# Interface edits in a minibinder against an Erysipelothrix acetyltransferase

The target was a GNAT-family acetyltransferase from Erysipelothrix, and the sequence used may represent one domain of it.

Target sequence: MITIQTTTIEQVLPIRHKAMYPDGPITLAQTEDDLHATHYGLFIDQQCLSVITAVDHDDTIQLRKFATLPSLQNQGYGSMLLSHVLSLYNGRIILNARTSKISYYKRFGFRQTNQTFTRNDIDYCIMEVLR

Starting minibinder (75 residues): MTREEAEREIEKLPPSHQRQARFLTRQSPEAMEELIRKAGLSEEEKERELAYVRAWREGEEGPFLEAYLEYLKRQ

Predicted structure:
């Protein structure tokens, strides 16, 4: 049975670690923003498979650290989680998208802003949606 | 690495990386052990993660910073 719910940093970190920082200690997957963020997870039979974190910036929600277990990527779990989380918020929602993911996020209503940056030779665009 | 060496390495980083690096140097061994025990890791993963904490308790400064710096080199 698939469920989507708020969860704890302890459930989030292993997913982030495996998907984003597999070659080091799990603490690499933590950020200072986690202290005041809301974490969401998609579960199958109590096993967390995909995670995303929402950080509240006054009138804007920033989605961060969107990760799905590597063995389960590209099977729609991340999209299911993202759609559900977007339905929970009204107002401006933003995220930092790799250029290669702009088309993906557009399917959920995000549009590019004029704010871009490069980090470790990877180009990013801040994308937003108004709910 | 020593605290002084760690600060020199941090100052070489872009501002956004400096914030993450300083956050990593403030990790508590006790908090990390609790997190590791609660994260639902396999016994092998748990032992690997606890080894980082043991090394920190035994006098190594900045084990998580060293791992982060290595991660950045591999990007």
């Amino acid at each position: 049975m698939i469920t989507i719910q708020t969860t704890t940093i302890e459930q989030v970190l292993p997913i982030r670690h495996k998907a984003m920082y597999p070659d080091g200690p799990i603490t690499l997957a933590q950020t200072e923003d986690d202290l005041h963020a809301t974490h969401y997870g998609l579960f199958i039979d109590q096993q967390c498979l995909s995670v995303i974190t929402a950080v509240d910036h006054d009138d804007t929600i920033q989605l961060r650290k969107f990760a799905t277990l590597p063995s389960l990527q590209n099977q729609g779990y991340g999209s299911m989680l993202l759609s559900h989380v977007l339905s929970l918020y009204n107002g401006r929602i933003i995220l930092n998208a790799r250029t290669s993911k702009i088309s993906y996020y557009k399917r959920f209503g995000f549009r590019q802003t004029n704010q871009t940056f490069t980090r470790n030779d990877i180009d990013y665009c801040i994308m937003e949606v108004l709910r | 690495m020593t605290r002084e060496e760690a600060e020199r390495e941090i100052e070489k980083l872009p501002p956004s990386h400096q914030r993450q690096a300083r956050f990593l140097t403030r990790q508590s061994p006790e908090a990390m052990e609790e997190l590791i025990r609660k994260a639902g890791l396999s016994e092998e993963e748990k032992e690997r993660e606890l080894a980082y904490v043991r090394a920190w308790r035994e006098g190594e400064e900045g084990p998580f910073l060293e791992a982060y710096l290595e991660y950045l080199k591999r990007q």

The site comprised target residues between E10 and D33, lying in helices and loops, together with R98 and R119 in strands and N120 in a loop. All structures and binding effects here were computed predictions, and experiments might show something different.

## 1. Y52E

In silico, the Y52E mutant's affinity declined relative to the starting design. Binder Y52, in helix 4, had rested against target P25, whereas glutamate only grazed G24 and P25. Aromatic rings stack well on proline, and losing that nonpolar cover probably explained the decline.

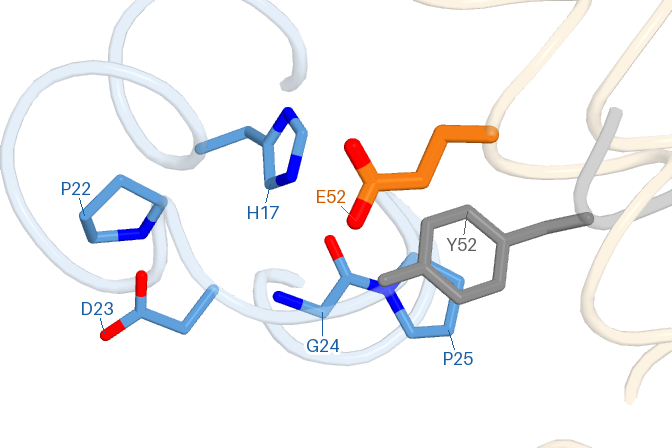
Y52E near target G24 and P25, with the earlier binder laid onto the new pose, the old side chain gray, the new one orange and target residues blue. In every panel, a dashed line is a polar contact in that particular model; the text counts only contacts that most of the models share.

## 2. F23N

The predicted outcome of F23N for engagement of the target was a large loss. Binder F23, in helix 2, had lain across target Q30, T31 and E32, and the mutant could not be placed reliably. A small amide presumably could not replace the ring's broad surface.

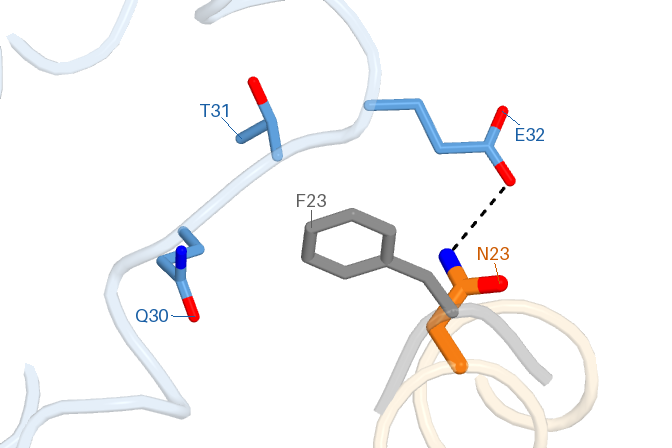
F23N beside target Q30, T31 and E32.

## 3. E49V

There was reason to expect that E49V made binding much weaker. Binder E49, in helix 4, had contacted target P25 and I26 and hydrogen-bonded to the I26 backbone. No dependable pose emerged with valine, whose short side chain cannot form such a bond.

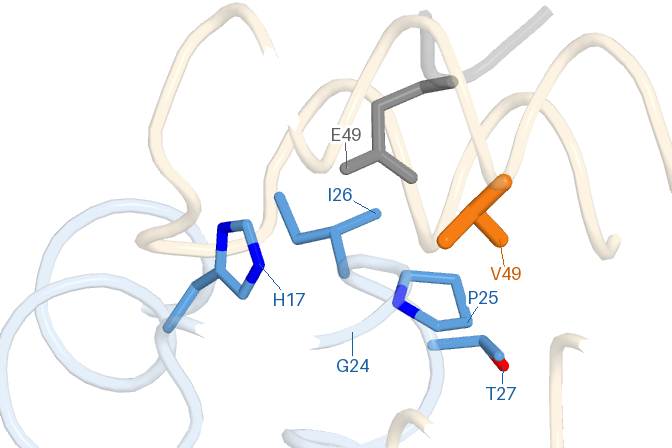
E49V laid onto the earlier design's pose, near target P25, I26 and T27.

## 4. Y52D

Against the starting design, the Y52D mutant lost heavily on predicted affinity. Aspartate hardly reached target P25, which the tyrosine had covered. Binder Y68 and Q75 gained contacts, but L24 and F64 lost packing, and R26 lost its salt bridge to target E32. As with glutamate, an acid seemed a poor partner for the proline.

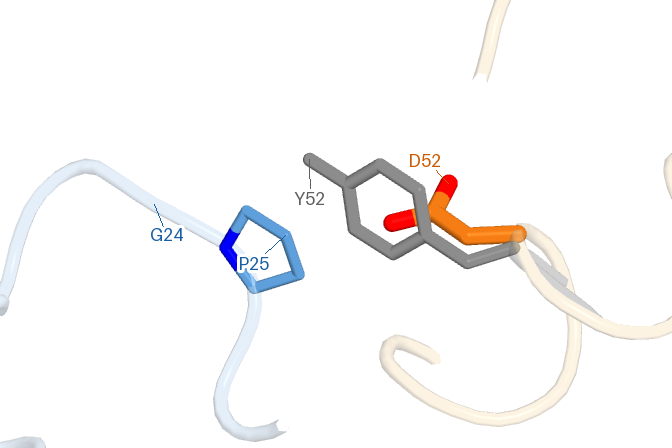
Y52D beside target G24 and P25.

## 5. E49H

In silico, the E49H mutant's affinity fell far below that of the starting design. Its binding mode was uncertain. Histidine can form hydrogen bonds, but its ring probably could not reproduce the way glutamate met the backbone of target I26.

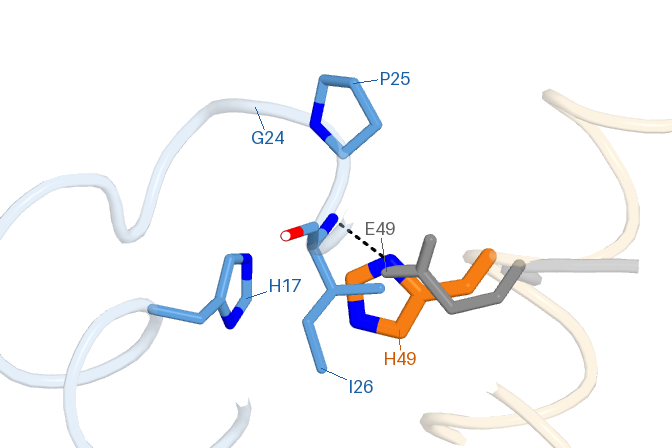
E49H with target G24, P25 and I26.

## 6. H17K

The modelled outcome of H17K for target engagement was a loss. Binder H17, in helix 2, had leaned on target R119, and lysine put a like charge near that arginine. Repulsion was a plausible cause, although contacts also changed elsewhere, including loss of the salt bridge from binder R26 to target E32.

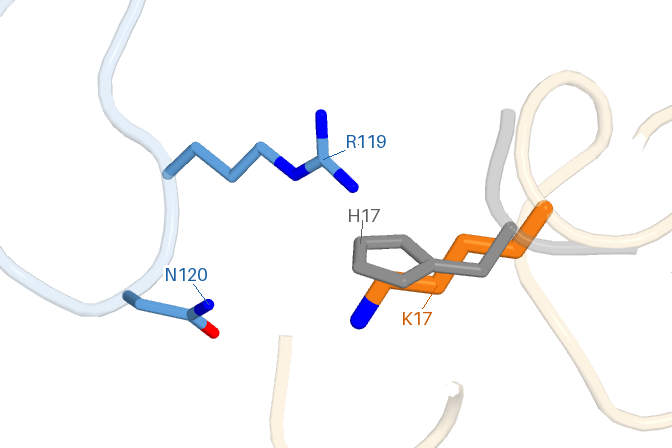
Binder edit H17K near target R119 and N120.

## 7. L41N

L41N was expected to make binding weaker. Binder L41, in a loop, had packed against target P14. Asparagine kept that contact, reached target I26 and hydrogen-bonded to target H17, but the pose shifted, separating binder R26 from target E32 and binder Y52 from target P25. Those losses may have outweighed the gains.

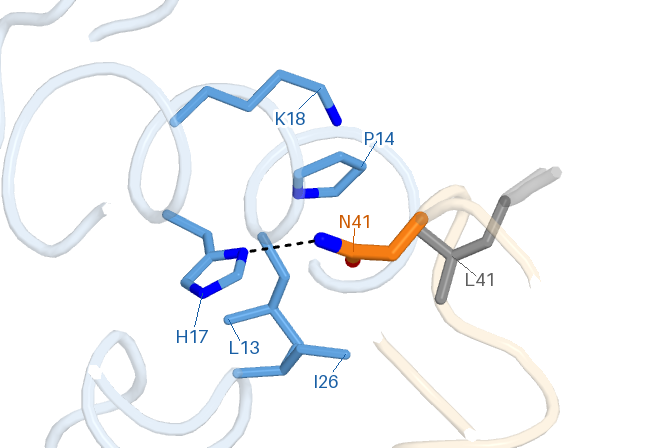
L41N among target P14, H17 and I26.

## 8. Q20F

Against the starting design, still the best design so far, Q20F lost on computed affinity. Binder Q20, in helix 2, had hydrogen-bonded to the backbone of target Q30. Phenylalanine instead lay against L28 and Q30, and the salt bridge from binder R26 disappeared. The added packing apparently did not repay the lost polar interactions.

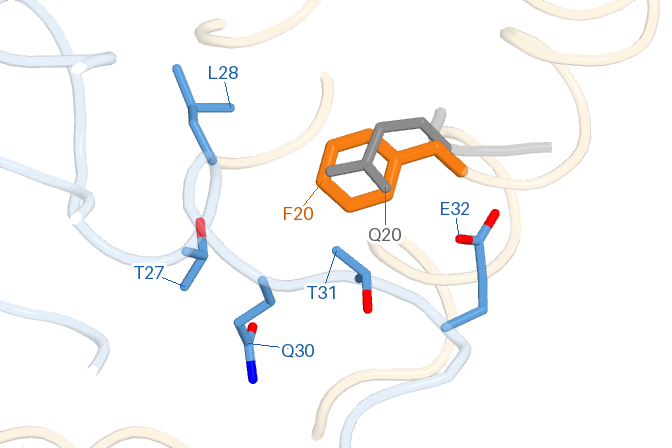
Q20F near target L28 and Q30.

## 9. F64N

In silico, the F64N mutant's affinity improved over the starting design. Binder F64, in helix 5, had touched target P25 and T27. Asparagine left P25 but stayed against T27 and added a hydrogen bond to it, while binder L24 lost its contact with that threonine. An amide pairs well with a threonine hydroxyl, which may explain the gain. F64N was carried forward.

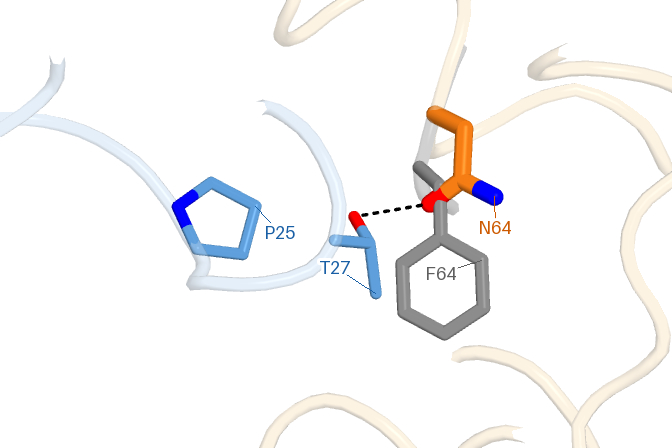
F64N beside target P25 and T27.

## 10. F23V

The predicted outcome of F23V was a large loss of engagement relative to the F64N design. The ring that had spanned target Q30, T31 and E32 was gone, and no reliable pose was found. Since both valine and asparagine fared badly, the size and flatness of phenylalanine probably mattered beyond hydrophobicity alone.

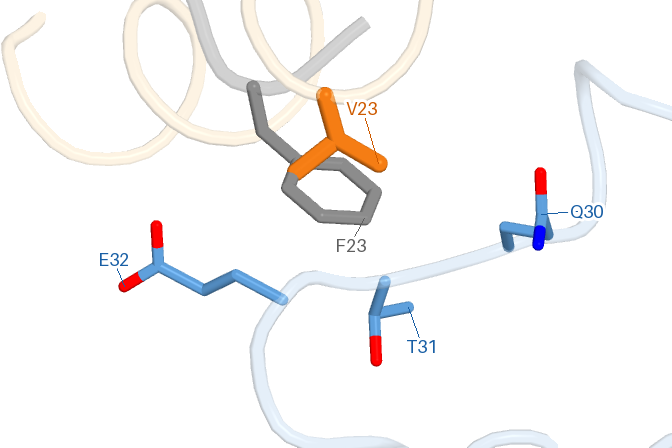
F23V with target Q30, T31 and E32.

## 11. Y68H

There was reason to expect much weaker binding from Y68H. Binder Y68, in helix 5, had only brushed target L28. Histidine nestled against P25, T27 and L28 and hydrogen-bonded to T27 and the L28 backbone. Among other rearrangements, binder H17 and Q75 lost their contacts with target R119 and N120, respectively. The contacts did not readily explain so large a decline.

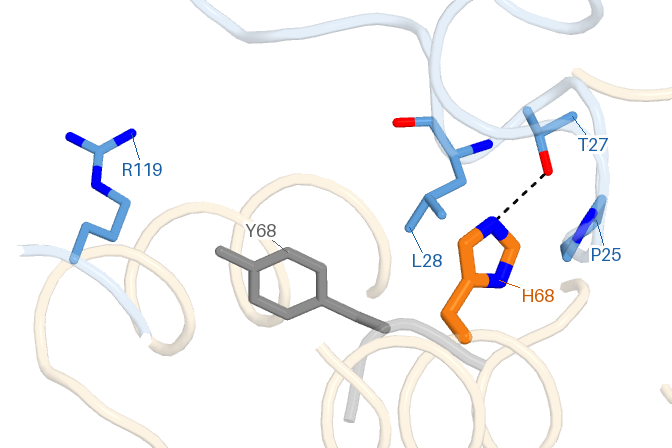
Y68H near target P25, T27 and L28.

## 12. E49F

Against the best design so far, E49F lost by a wide margin on predicted affinity. The mutant had no trustworthy pose. Phenylalanine offered ample nonpolar surface for target P25 and I26, but its ring could not replace glutamate's hydrogen bond to the backbone.

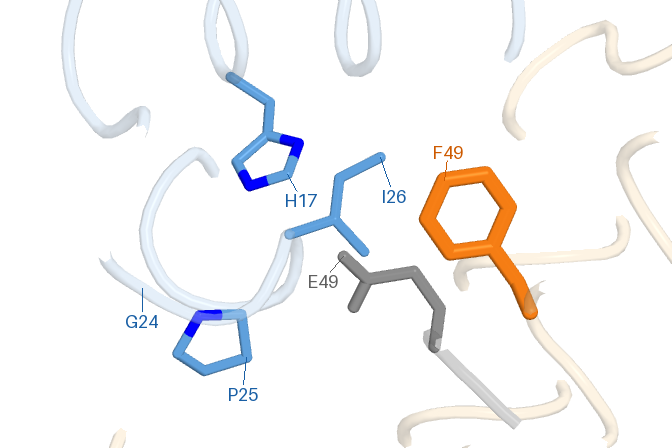
E49F laid onto the earlier design's pose, near target G24, P25 and I26.

## 13. E49I

In silico, the E49I mutant's affinity dropped sharply relative to the best design so far. Placement was again uncertain. Valine, histidine, phenylalanine and isoleucine differ in size and shape yet gave similar results, suggesting that glutamate's reach and its bond to the target I26 backbone were what counted.

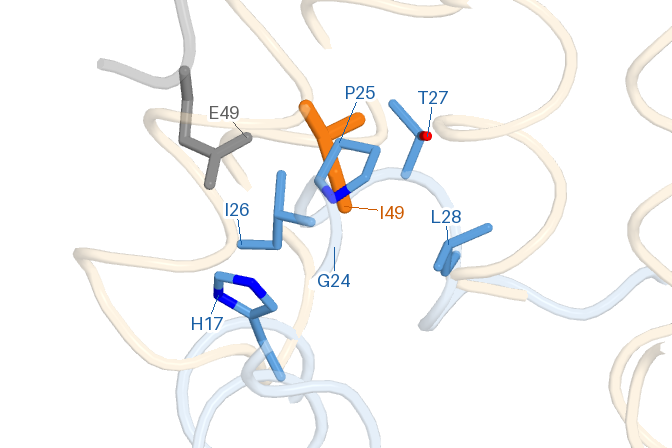
E49I laid onto the earlier design's pose, near target P25, I26 and T27.

## 14. Q27Y

The computed outcome of Q27Y for target engagement was an improvement. Binder Q27, in a loop, had scarcely met target Q30. Tyrosine hydrogen-bonded to Q30 and packed against target T27, while binder Q20 and Y52 gained contacts with target T31 and G24, respectively. A ring tipped with a hydroxyl seemed to suit this partly polar patch. Q27Y was carried forward with F64N.

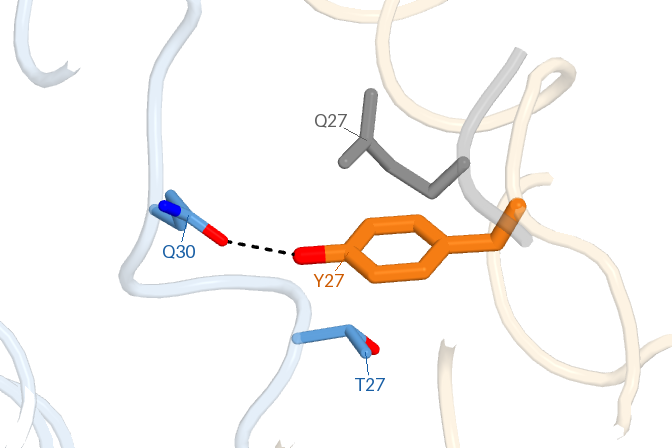
Binder edit Q27Y beside target T27 and Q30.

## 15. L35F

L35F was expected to make binding much weaker than in the Q27Y+F64N design. Binder L35, in helix 3, had sat against target L13 and T27, whereas phenylalanine met E10, L13 and I26. Binder E49, Y52 and N64 lost packing against target P25, G24 and T27, respectively, so the bulkier ring may have pried that stretch away from the binder.

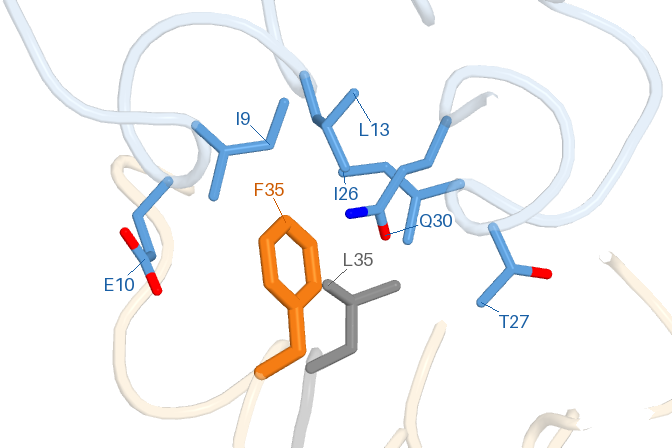
L35F among target E10, L13, I26 and T27.

## 16. L72S

Against the best design so far, the L72S mutant tied on predicted affinity. At this helix 5 position, leucine and serine alike only skimmed target N120, which probably explained the tolerance. Binder Y68 gained a contact with target L28 without evident benefit, and the edit was not kept.

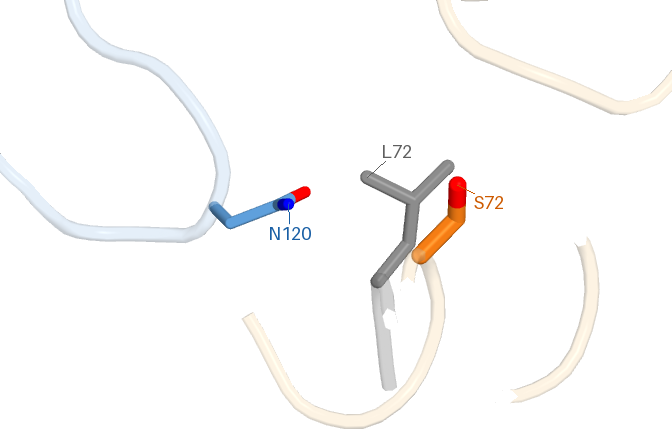
L72S near target N120.

## 17. Y52M

In silico, the Y52M mutant's affinity was on par with the best design so far. Tyrosine had covered target G24 and P25. Methionine retained the P25 contact, and binder R74 gained a salt bridge to target D23. Set beside the two acids, this suggested that nonpolar cover for the proline mattered more than an aromatic ring. The edit was not kept.

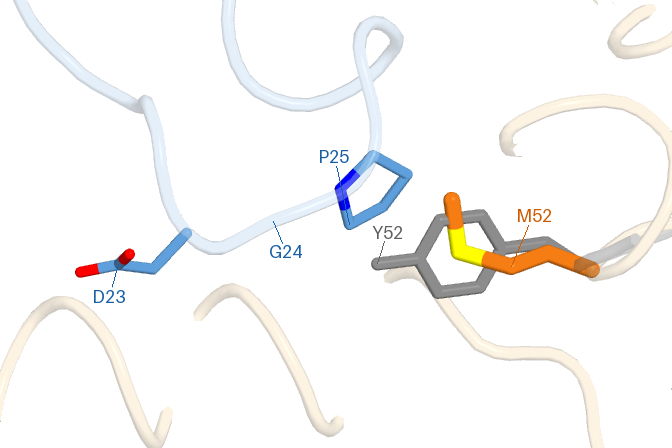
Y52M beside target D23, G24 and P25.

## Final design and target preferences

The best design overall was Q27Y+F64N, which was predicted to bind far better than the starting design and had a confidently modelled interface.

Final sequence: MTREEAEREIEKLPPSHQRQARFLTRYSPEAMEELIRKAGLSEEEKERELAYVRAWREGEEGPNLEAYLEYLKRQ

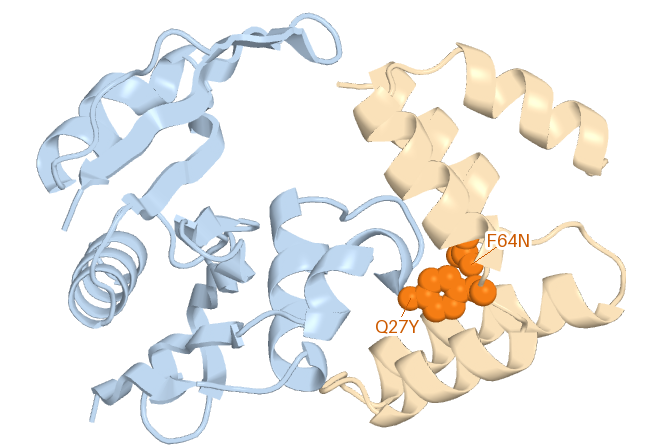
The final complex, with the target pale blue, the binder pale orange and the Q27Y and F64N side chains as orange spheres.

The predictions favored a binder that gripped the target from P25 to E32 through both packing and hydrogen bonds. The preferred binder residues were glutamate at 49 and glutamine at 20 for the target backbone, a broad ring at 23, and tyrosine or methionine at 52 over the proline. Around target T27 and Q30, side chains that both packed and hydrogen-bonded did best, namely binder Y27 and N64. Salt bridges from binder R19 and R26 to target E32, and from binder E45 to target K18, were present but not tested directly.

The predictions also favored keeping leucine at binder positions 35 and 41, histidine at 17 and tyrosine at 68. They disfavored replacing E49, shrinking F23, placing an acid at 52, adding bulk at 35 or bringing positive charge close to target R119. Extra hydrogen bonds alone did not ensure better modelled binding, as L41N and Y68H showed.